# Nanobody substitutions against the transcriptional regulator MraZ

The target, MraZ from Myxococcia (possibly a single domain): MFTGRYEHTVDSKGRVAIPSKFREVLAGSYADDRLIITSFIDPCLIAYPVSEWRSFEERIRTLPRFDPKVLQLKRVLVSGATECPIDGNGRVLIPPVLRQFAGLEREVVWAGMVDTIEIWAKSAWEKMFAEARGNVGALGAALGDLGL

The starting nanobody, numbered sequentially along the chain: EVQLVESGGGLVEAGGSLRLSCVASGLTLKYVSLAWFRQVPGQEREFVSHILHPRDRTYYADSVKGRFTISRDNAKNAMYLQMNELKPDDTAVYYCAAKFGSFLGIRQPSAYDFWGQGTQVTVSS

Computed backbone of the complex, before any changes:
């Protein structure tokens, strides 16, 4: 599973090193050197191991095909997904359209999200995290409703 | 509509064997993680075994390890549980279950998205 937060920099060509702890999980648990990278609601990118993406695609296939919410999900999350191989130096090239969406300039935060990874511009991460810490009390109640 | 259908249960004498099957429709089992649970009336569902997507890693409860074997046949869209050296304590309703994504420490029934109706296994002494 992916855990922890790691700060890295994006080079002038849009490449960024993948945290070594995340590469260990990819090699060990998934045996794959590719990521599926996409975007959704938050101003970040979401990176999936290929097998997790295939399972997510199967989940989508079981949903009502013509439900407007399912169509919106497919248009935003699925159609925007790009396979990004990890190069020999442990880096991934993030496509320009995804870098623009997430506001990725130079400094980025890689965040482990158990079975996925998030990639944030550092400033966007700091803003989101400050807001999340400010709401910890409400989060505690919501987690209780989920049985946590 | 997703359906999981168990079969192969029945009455067997202690020391005997049974093979349970779980066939799916509306769900491609190749892309999901699968498990067997069992339940004795008045008790919570108990983890028996799971087989994880993508590499078919198998895990067993200690009480069945070495006696039970979980497998998957993607061509038939089916999962199996071979049960050998059955004991009276193995008597239960057996359920197949399926989950999207990887199993992250999940032996809890609440983690599973789909369930079969169950098949009774009775082991007489």
């Amino acid at each position: 599973m992916f855990t922890g937060r790691y700060e890295h920099t994006v080079d002038s060509k849009g490449r960024v090193a993948i945290p070594s702890k995340f590469r260990e999980v990819l090699a060990g648990s998934y045996a794959d050197d590719r990521l599926i990278i996409t975007s959704f609601i938050d101003p970040c990118l979401i990176a999936y191991p290929v097998s997790e993406w295939r399972s997510f695609e199967e989940r989508i296939r079981t949903l009502p095909r013509f439900d407007p919410k399912v169509l919106q999900l497919k248009r935003v999350l699925v159609s925007g997904a790009t396979e990004c191989p990890i190069d020999g130096n442990g880096r991934v090239l993030i496509p320009p359209v995804l870098r623009q969406f997430a506001g990725l300039e130079r400094e980025v935060v890689w965040a482990g999200m158990v079975d996925t990874i998030e990639i944030w511009a550092k400033s966007a991460w700091e803003k989101m995290f400050a807001e999340a810490r400010g709401n910890v009390g409400a989060l505690g109640a919501a987690l209780g409703d989920l049985g946590l | 509509e997703v359906q999981l259908v168990e079969s192969g249960g029945g009455l067997v004498e202690a020391g005997g064997s049974l093979r349970l099957s779980c066939v799916a429709s509306g769900l491609t089992l190749k892309y999901v993680s699968l498990a067997w649970f069992r339940q004795v009336p008045g008790q919570e569902r108990e983890f028996v075994s799971h087989i994880l997507h993508p590499r078919d890693r198998t895990y067993y409860a200690d009480s069945v390890k070495g006696r039970f074997t979980i497998s998957r046949d993607n061509a038939k869209n089916a999962m199996y549980l071979q049960m050998n050296e059955l004991k009276p304590d193995d008597t239960a309703v057996y359920y197949c279950a399926a989950k999207f994504g990887s199993f992250l420490g999940i032996r809890q029934p609440s983690a599973y998205d789909f369930w079969g109706q169950g098949t009774q296994v009775t082991v007489s002494s």

All structures and binding outcomes described here were predicted by computer, not measured.

## The CDR2 loop

Step 1 introduced L52S into CDR2. The starting nanobody could not be placed reliably on MraZ, so Leu52 had no known partners. The L52S variant's predicted binding outperformed the starting design's, and it became the template, the design on which further substitutions were made. Ser52 made no consistent contact with the target, so any benefit was probably indirect, perhaps through the shape of the loop.

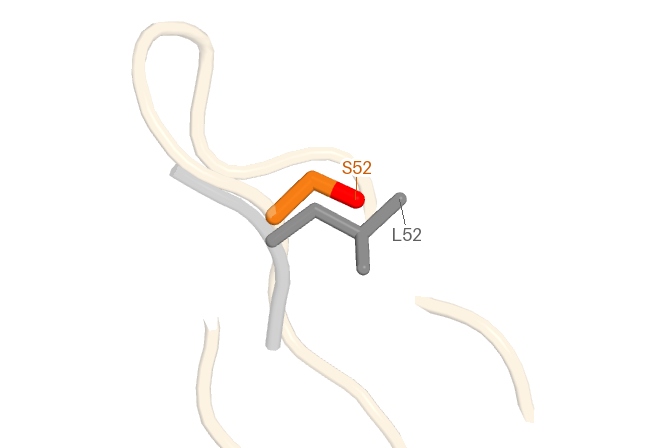
Close-up of L52S with the old side chain in gray and the new one in orange; target residues, blue in these close-ups, are too distant to be drawn here. The close-ups each come from a single predicted structure, whose polar contacts are dashed; the text follows the consensus of the predictions, so the two can differ.

Step 2 made P54V, replacing a proline that rested against target Ser51. The substitution raised predicted affinity and was carried forward. Val54 packed on target Tyr30, while binder His53 gained a hydrogen bond to target Glu52 and contact with target Ser55. CDR3 gave up some interactions, including a salt bridge between binder Asp113 and target Arg59. Valine suits an aromatic neighbor, and removing proline may also have let CDR2 settle more comfortably.

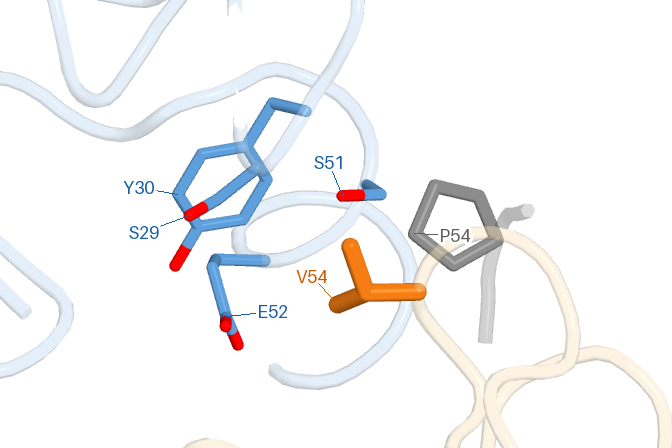
Close-up of P54V with target Ser29, Tyr30, Ser51 and Glu52.

## CDR1 and its neighboring loops

Step 3 combined T28D/R55F. In CDR1, Thr28 hydrogen-bonded to target Glu58 and Arg61, with its backbone also bonding to Glu58. In CDR2, Arg55 bonded to the backbone of target Gly28 and lay against target Tyr30 and Ala31. Compared with the template, the variant was predicted to bind far more weakly, and it was dropped. No reliable binding position emerged. Aspartate may have been repelled by target Glu58, and phenylalanine cannot donate arginine's hydrogen bond, but the two effects could not be separated.

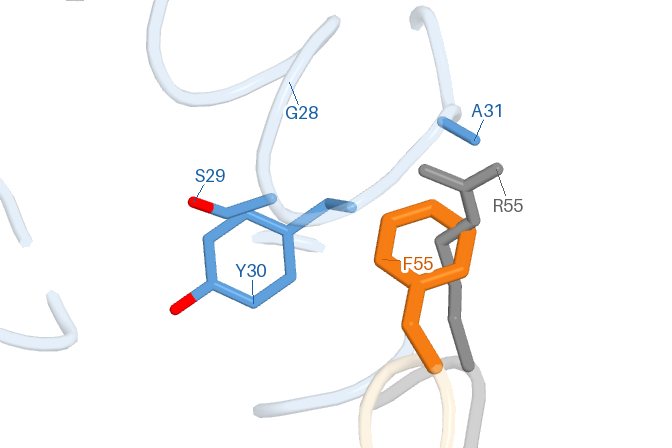
Close-up of R55F with target Gly28, Ser29, Tyr30 and Ala31.

Step 4 tested L27K, at a CDR1 leucine that packed against target Glu58. Its modelled binding fell far short of the template's, so Leu27 stayed. Lys27 only grazed target Arg61. Binder Thr28 lost both bonds to target Glu58, and binder Val2 left target Thr62, losses that new contacts from binder Phe103 and Asp113 did not offset. Leucine probably held this stretch of CDR1 in position, which a nominal charge match with glutamate could not do.

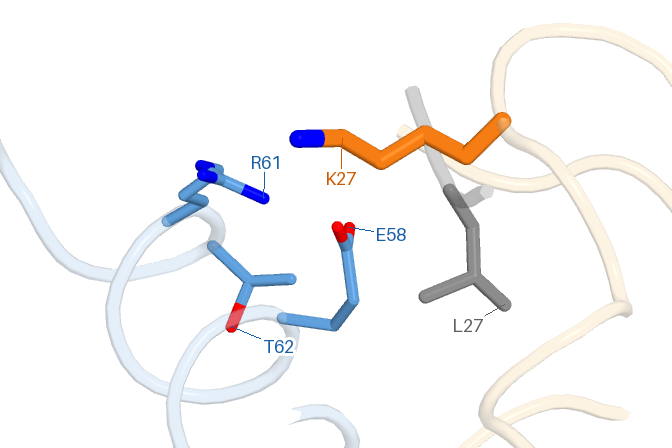
Close-up of L27K with target Glu58, Arg61 and Thr62.

Step 5 moved one residue along with G26S, where the glycine only brushed target Glu58, Arg61 and Thr62. Predicted affinity was essentially unchanged, and the template was kept. Ser26 stayed in faint contact with target Arg61 and Thr62, suggesting a rim position with room for a side chain but little to gain from one.

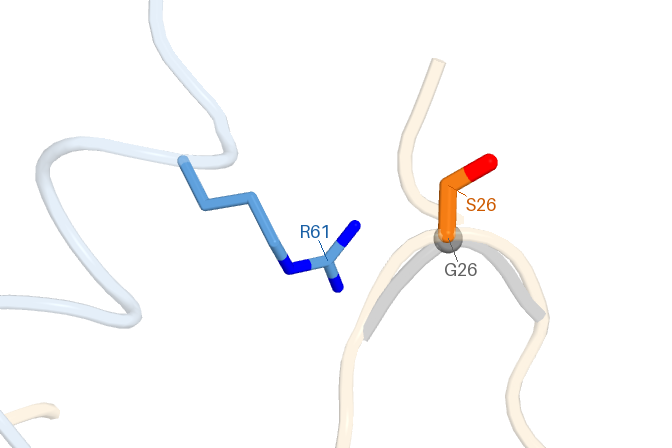
Close-up of G26S with target Arg61.

Step 6 paired T28V/G101R. Thr28 bonded to target Glu58 and Arg61, and the backbone of Gly101, in CDR3, bonded to target Ser55. Against the template, this variant was computed to bind much more weakly and was discarded. The model could not settle on a complex. Valine lacks threonine's hydroxyl, and arginine may have crowded a spot where the backbone approached the target closely; either could have been responsible.

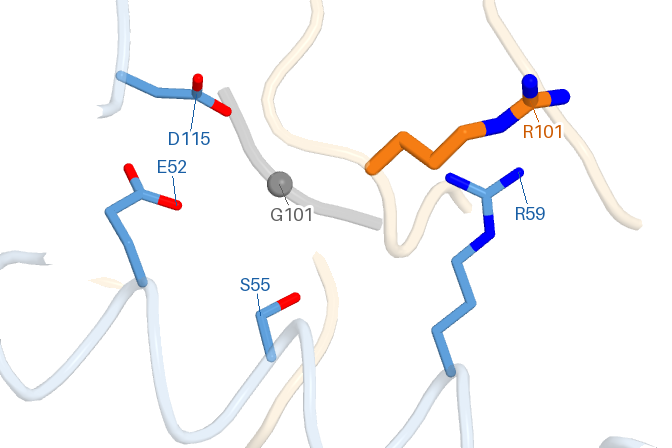
Close-up of G101R, with the variant laid onto the earlier design's pose, showing target Glu52, Ser55, Arg59 and Asp115.

Step 7 made V32R in CDR1, where the valine lightly touched target Ser55 and Glu58. The variant greatly underperformed the template in predicted binding and was not kept. It had no dependable docking arrangement, and valine's faint contacts do not explain so large a loss. A long, charged side chain may simply not have fitted between the loops and the target helix.

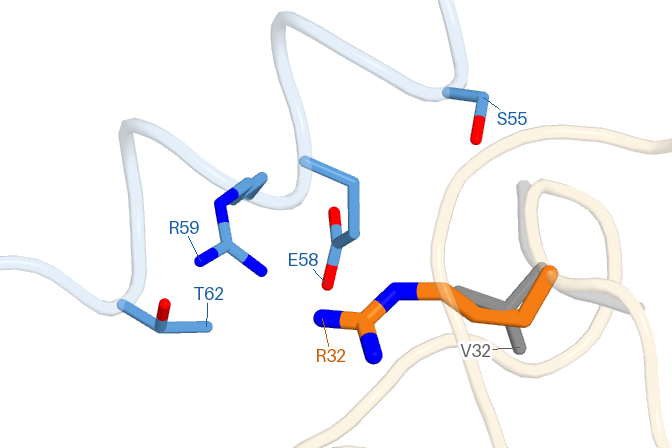
Close-up of V32R with target Ser55, Glu58, Arg59 and Thr62.

Step 8 tried R55G, removing the side chain that reached target Gly28, Tyr30 and Ala31. This sharply lowered predicted affinity, and Arg55 was retained. Again no trustworthy complex formed. Because this substitution stood alone, it suggested that arginine's combination of packing and hydrogen bonding anchored CDR2, although glycine's flexibility may also have contributed.

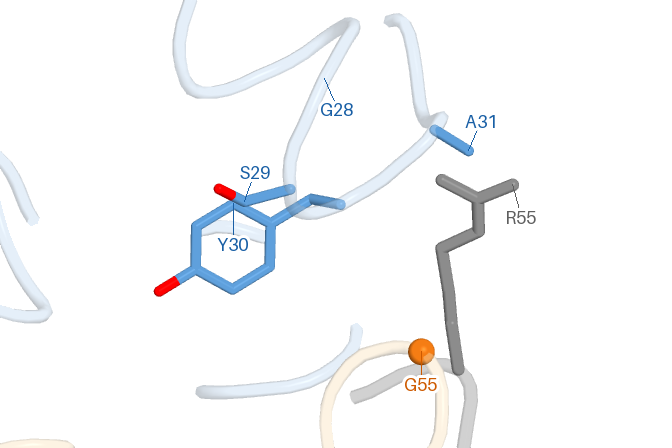
Close-up of R55G with target Gly28, Ser29, Tyr30 and Ala31.

Step 9 joined G26H/S102G. Gly26 skimmed target Glu58, Arg61 and Thr62, while Ser102 in CDR3 was in marginal contact with target Glu52. Variant and template were expected to bind about equally, so the template stood. His26 remained peripheral, as serine had. The backbone of Gly102 bonded to target Glu52, but binder His53 lost its packing on target Ser55, and these small changes may have cancelled.

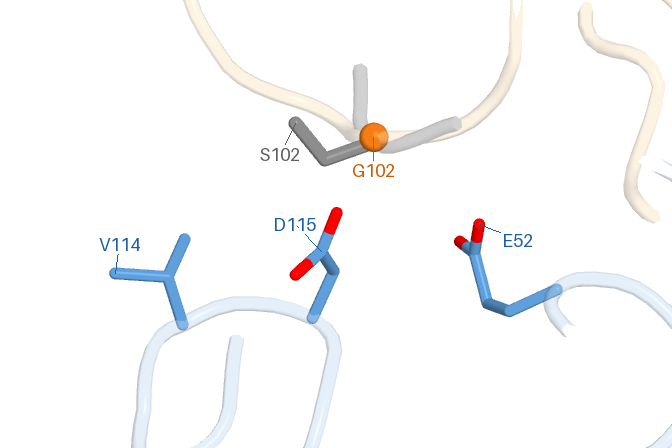
Close-up of S102G with target Glu52, Val114 and Asp115.

## CDR3 and CDR2 along the target helix

Step 10 made L104G, at a CDR3 leucine that packed on target Val114. The variant's modelled binding surpassed the template's, and it became the new template. Gly104 had no persistent partner, but the backbone of binder Ser102 now bonded to target Glu52 and binder Phe103 packed on that residue, while binder His53 lost its bond to it. Giving up the hydrophobic contact apparently let CDR3 sit better against the helix.

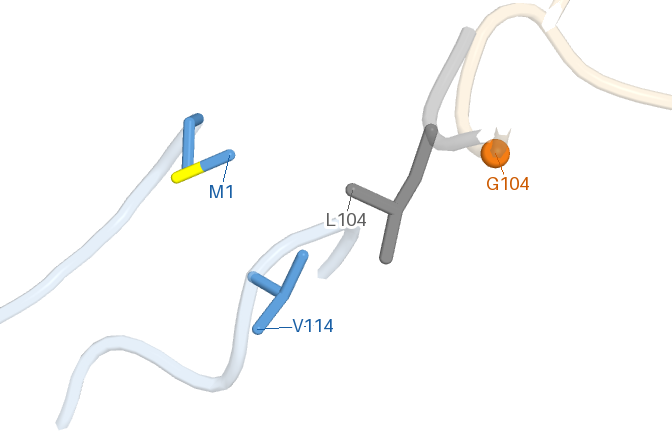
Close-up of L104G with target Met1 and Val114.

Step 11 returned to CDR1 with T28V alone, at the threonine that bonded to target Glu58 and Arg61. Predicted affinity dropped steeply, and the substitution was rejected. The nanobody no longer had a well-defined position on MraZ. Valine is nearly threonine's shape but has a methyl in place of the hydroxyl, so the hydrogen bonds were the likely requirement. T28V could therefore have accounted for step 6, leaving the effect of G101R unknown.

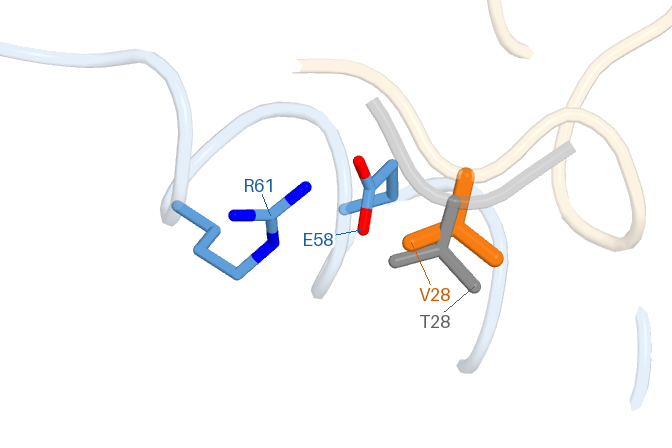
Close-up of T28V with target Glu58 and Arg61.

Step 12 tested F100R in CDR3, where the phenyl ring lay on target Glu58 and Arg59. The variant was predicted to bind far more weakly than the template and was set aside. No convincing complex was found. Charged residues such as glutamate and arginine have hydrocarbon stems that a ring can rest on, and that packing probably mattered more than a possible salt bridge.

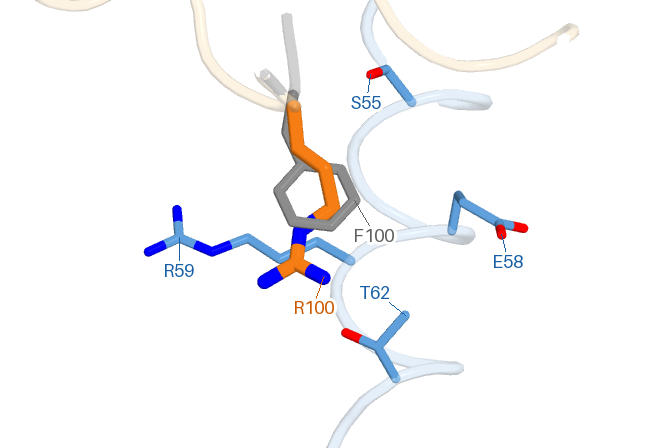
Close-up of F100R, with the variant laid onto the earlier design's pose, showing target Ser55, Glu58, Arg59 and Thr62.

Step 13 introduced H53R in CDR2. His53 bonded to the backbone of target Ser51 and packed on target Ser51 and Ser55. The variant's computed binding trailed the template's by a wide margin, so histidine stayed. Arg53 kept the backbone bond and even formed a salt bridge with target Glu52. However, binder Arg55 lost its packing on target Tyr30, and the backbone bonds from binder Gly101 and Ser102 disappeared. The longer side chain seems to have won its salt bridge by displacing its neighbors.

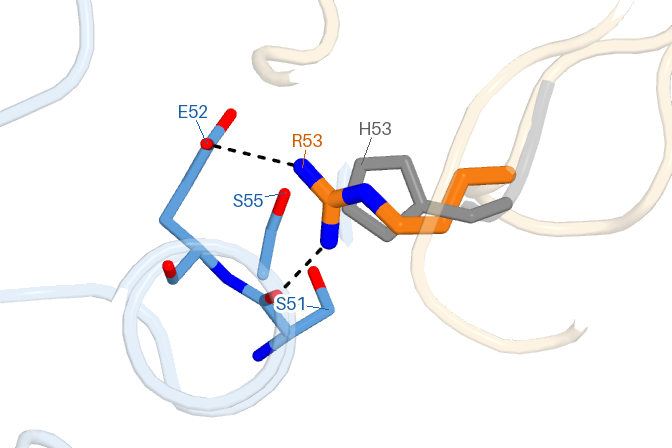
Close-up of H53R with target Ser51, Glu52 and Ser55.

Step 14 tried F100E, placing the opposite charge from step 12 where the ring met target Glu58 and Arg59. This also greatly reduced predicted affinity and was not adopted. The model gave no reliable placement. With both charges disfavored, the simplest inference was that this position needed a large nonpolar surface.

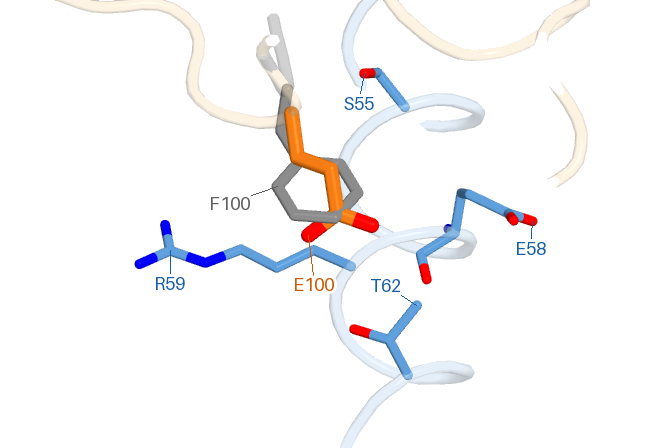
Close-up of F100E, with the variant laid onto the earlier design's pose, showing target Ser55, Glu58, Arg59 and Thr62.

Step 15 combined F103A/G104K in CDR3. Phe103 packed on target Met1, Tyr30, Glu52 and Asp115, whereas Gly104 had no regular contact. Relative to the template, the variant was predicted to bind more tightly, and both substitutions were carried forward. Ala103 just reached target Val114 and Asp115, and Lys104 found no lasting partner. Binder His53 exchanged its bond to the backbone of target Ser51 for one to target Glu52. Less bulk at position 103 may have eased the fit, but the contacts offered no clear explanation, and neither substitution could be credited alone.

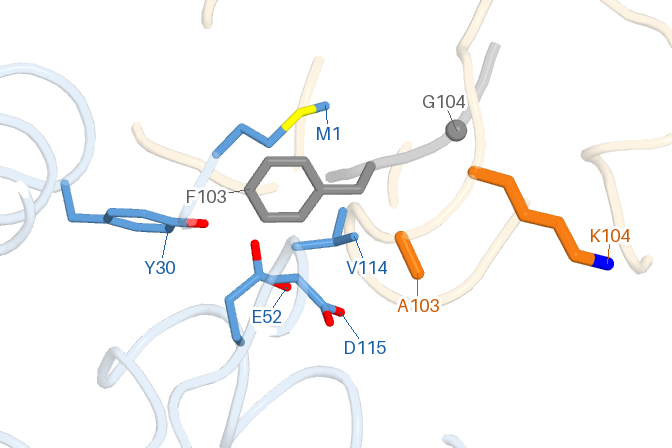
Close-up of F103A/G104K with target Met1, Tyr30, Glu52, Val114 and Asp115.

## The Glu58 patch and the edge of CDR3

Step 16 made L27H, at the CDR1 leucine resting on target Glu58. The variant underperformed the template in predicted binding and was dropped. His27 packed on target Glu58 and bonded to its backbone, and binder Phe100 and Phe114 gained contact with target Thr62. Yet, as with lysine, binder Thr28 lost both bonds to target Glu58 and binder Val2 lost its packing. This reinforced the inference that Leu27 mattered for positioning its neighbors.

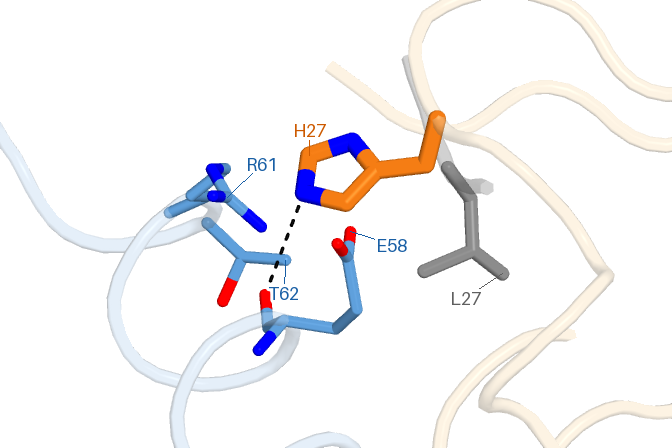
Close-up of L27H with target Glu58, Arg61 and Thr62.

Step 17 tested A103M, where alanine sat loosely beside target Val114 and Asp115. The substitution lowered modelled affinity, so Ala103 remained. Met103 made no stable contact. Binder His53 regained its bond to the backbone of target Ser51, but binder Thr28 lost its bond to target Arg61. The extra bulk may have shifted the nanobody without adding useful packing.

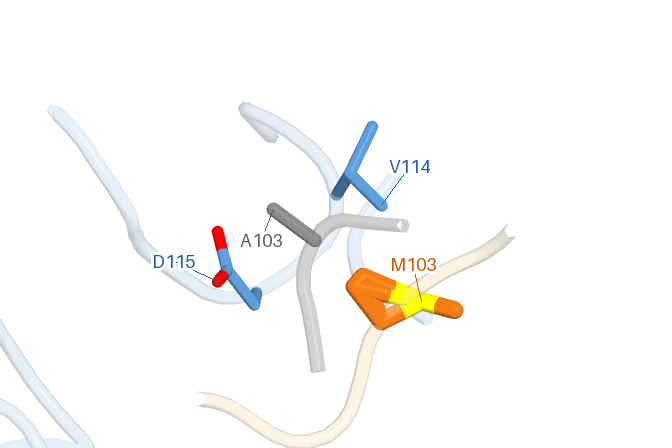
Close-up of A103M with target Val114 and Asp115.

Step 18 introduced T28P, at the threonine whose side chain and backbone engaged target Glu58 and whose contacts extended to target Arg61. The variant was expected to bind far more weakly than the template and was discarded. It yielded no credible complex. Proline has neither a hydroxyl nor a backbone NH, so it probably removed both means of hydrogen bonding.

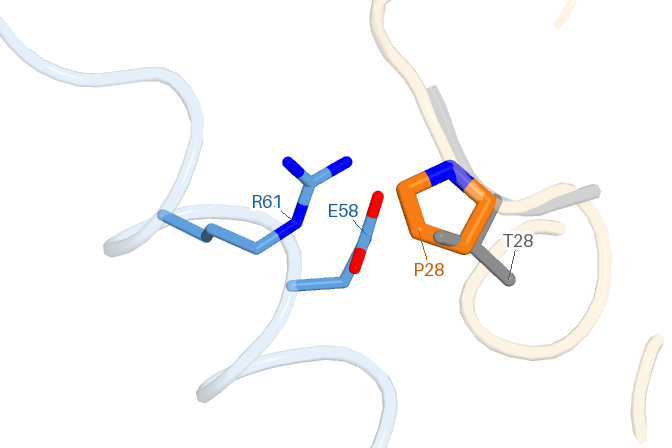
Close-up of T28P, with the variant laid onto the earlier design's pose, showing target Glu58 and Arg61.

## The interface as a whole

The best design came from step 15 and differed from the start by L52S/P54V/F103A/L104K. It was predicted to bind far better than the starting nanobody, with a confidently modelled interface.

Its sequence: EVQLVESGGGLVEAGGSLRLSCVASGLTLKYVSLAWFRQVPGQEREFVSHISHVRDRTYYADSVKGRFTISRDNAKNAMYLQMNELKPDDTAVYYCAAKFGSAKGIRQPSAYDFWGQGTQVTVSS

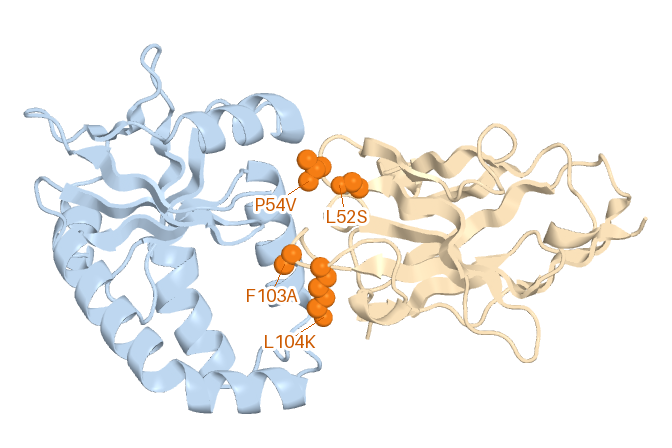
The whole final complex, with the target in pale blue, the binder in pale orange and the side chains that differ from the start as orange spheres.

The predictions favored a binder that gripped the target helix from Ser51 to Thr62 together with the patch from Gly28 to Ala31. Around target Glu58, they favored a hydroxyl-bearing threonine at binder position 28, a nonpolar leucine at 27 and an aromatic ring at 100, supported by packing from binder Val2 and Tyr31. In CDR2, they favored serine at 52, a compact histidine at 53, valine at 54 against target Tyr30, and arginine at 55 reaching the target backbone, as binder Arg57 also did. The backbones of binder Gly101 and Ser102 secured CDR3 to target Ser55 and Glu52.

Binder position 26 tolerated the changes tried, while 103 did best with alanine and 104 needed no direct contact. The predictions argued against introducing charge at binder positions 27, 32, 53 or 100, even beside an oppositely charged target residue, and against any substitution that cost binder Thr28 or Arg55 its hydrogen bonds.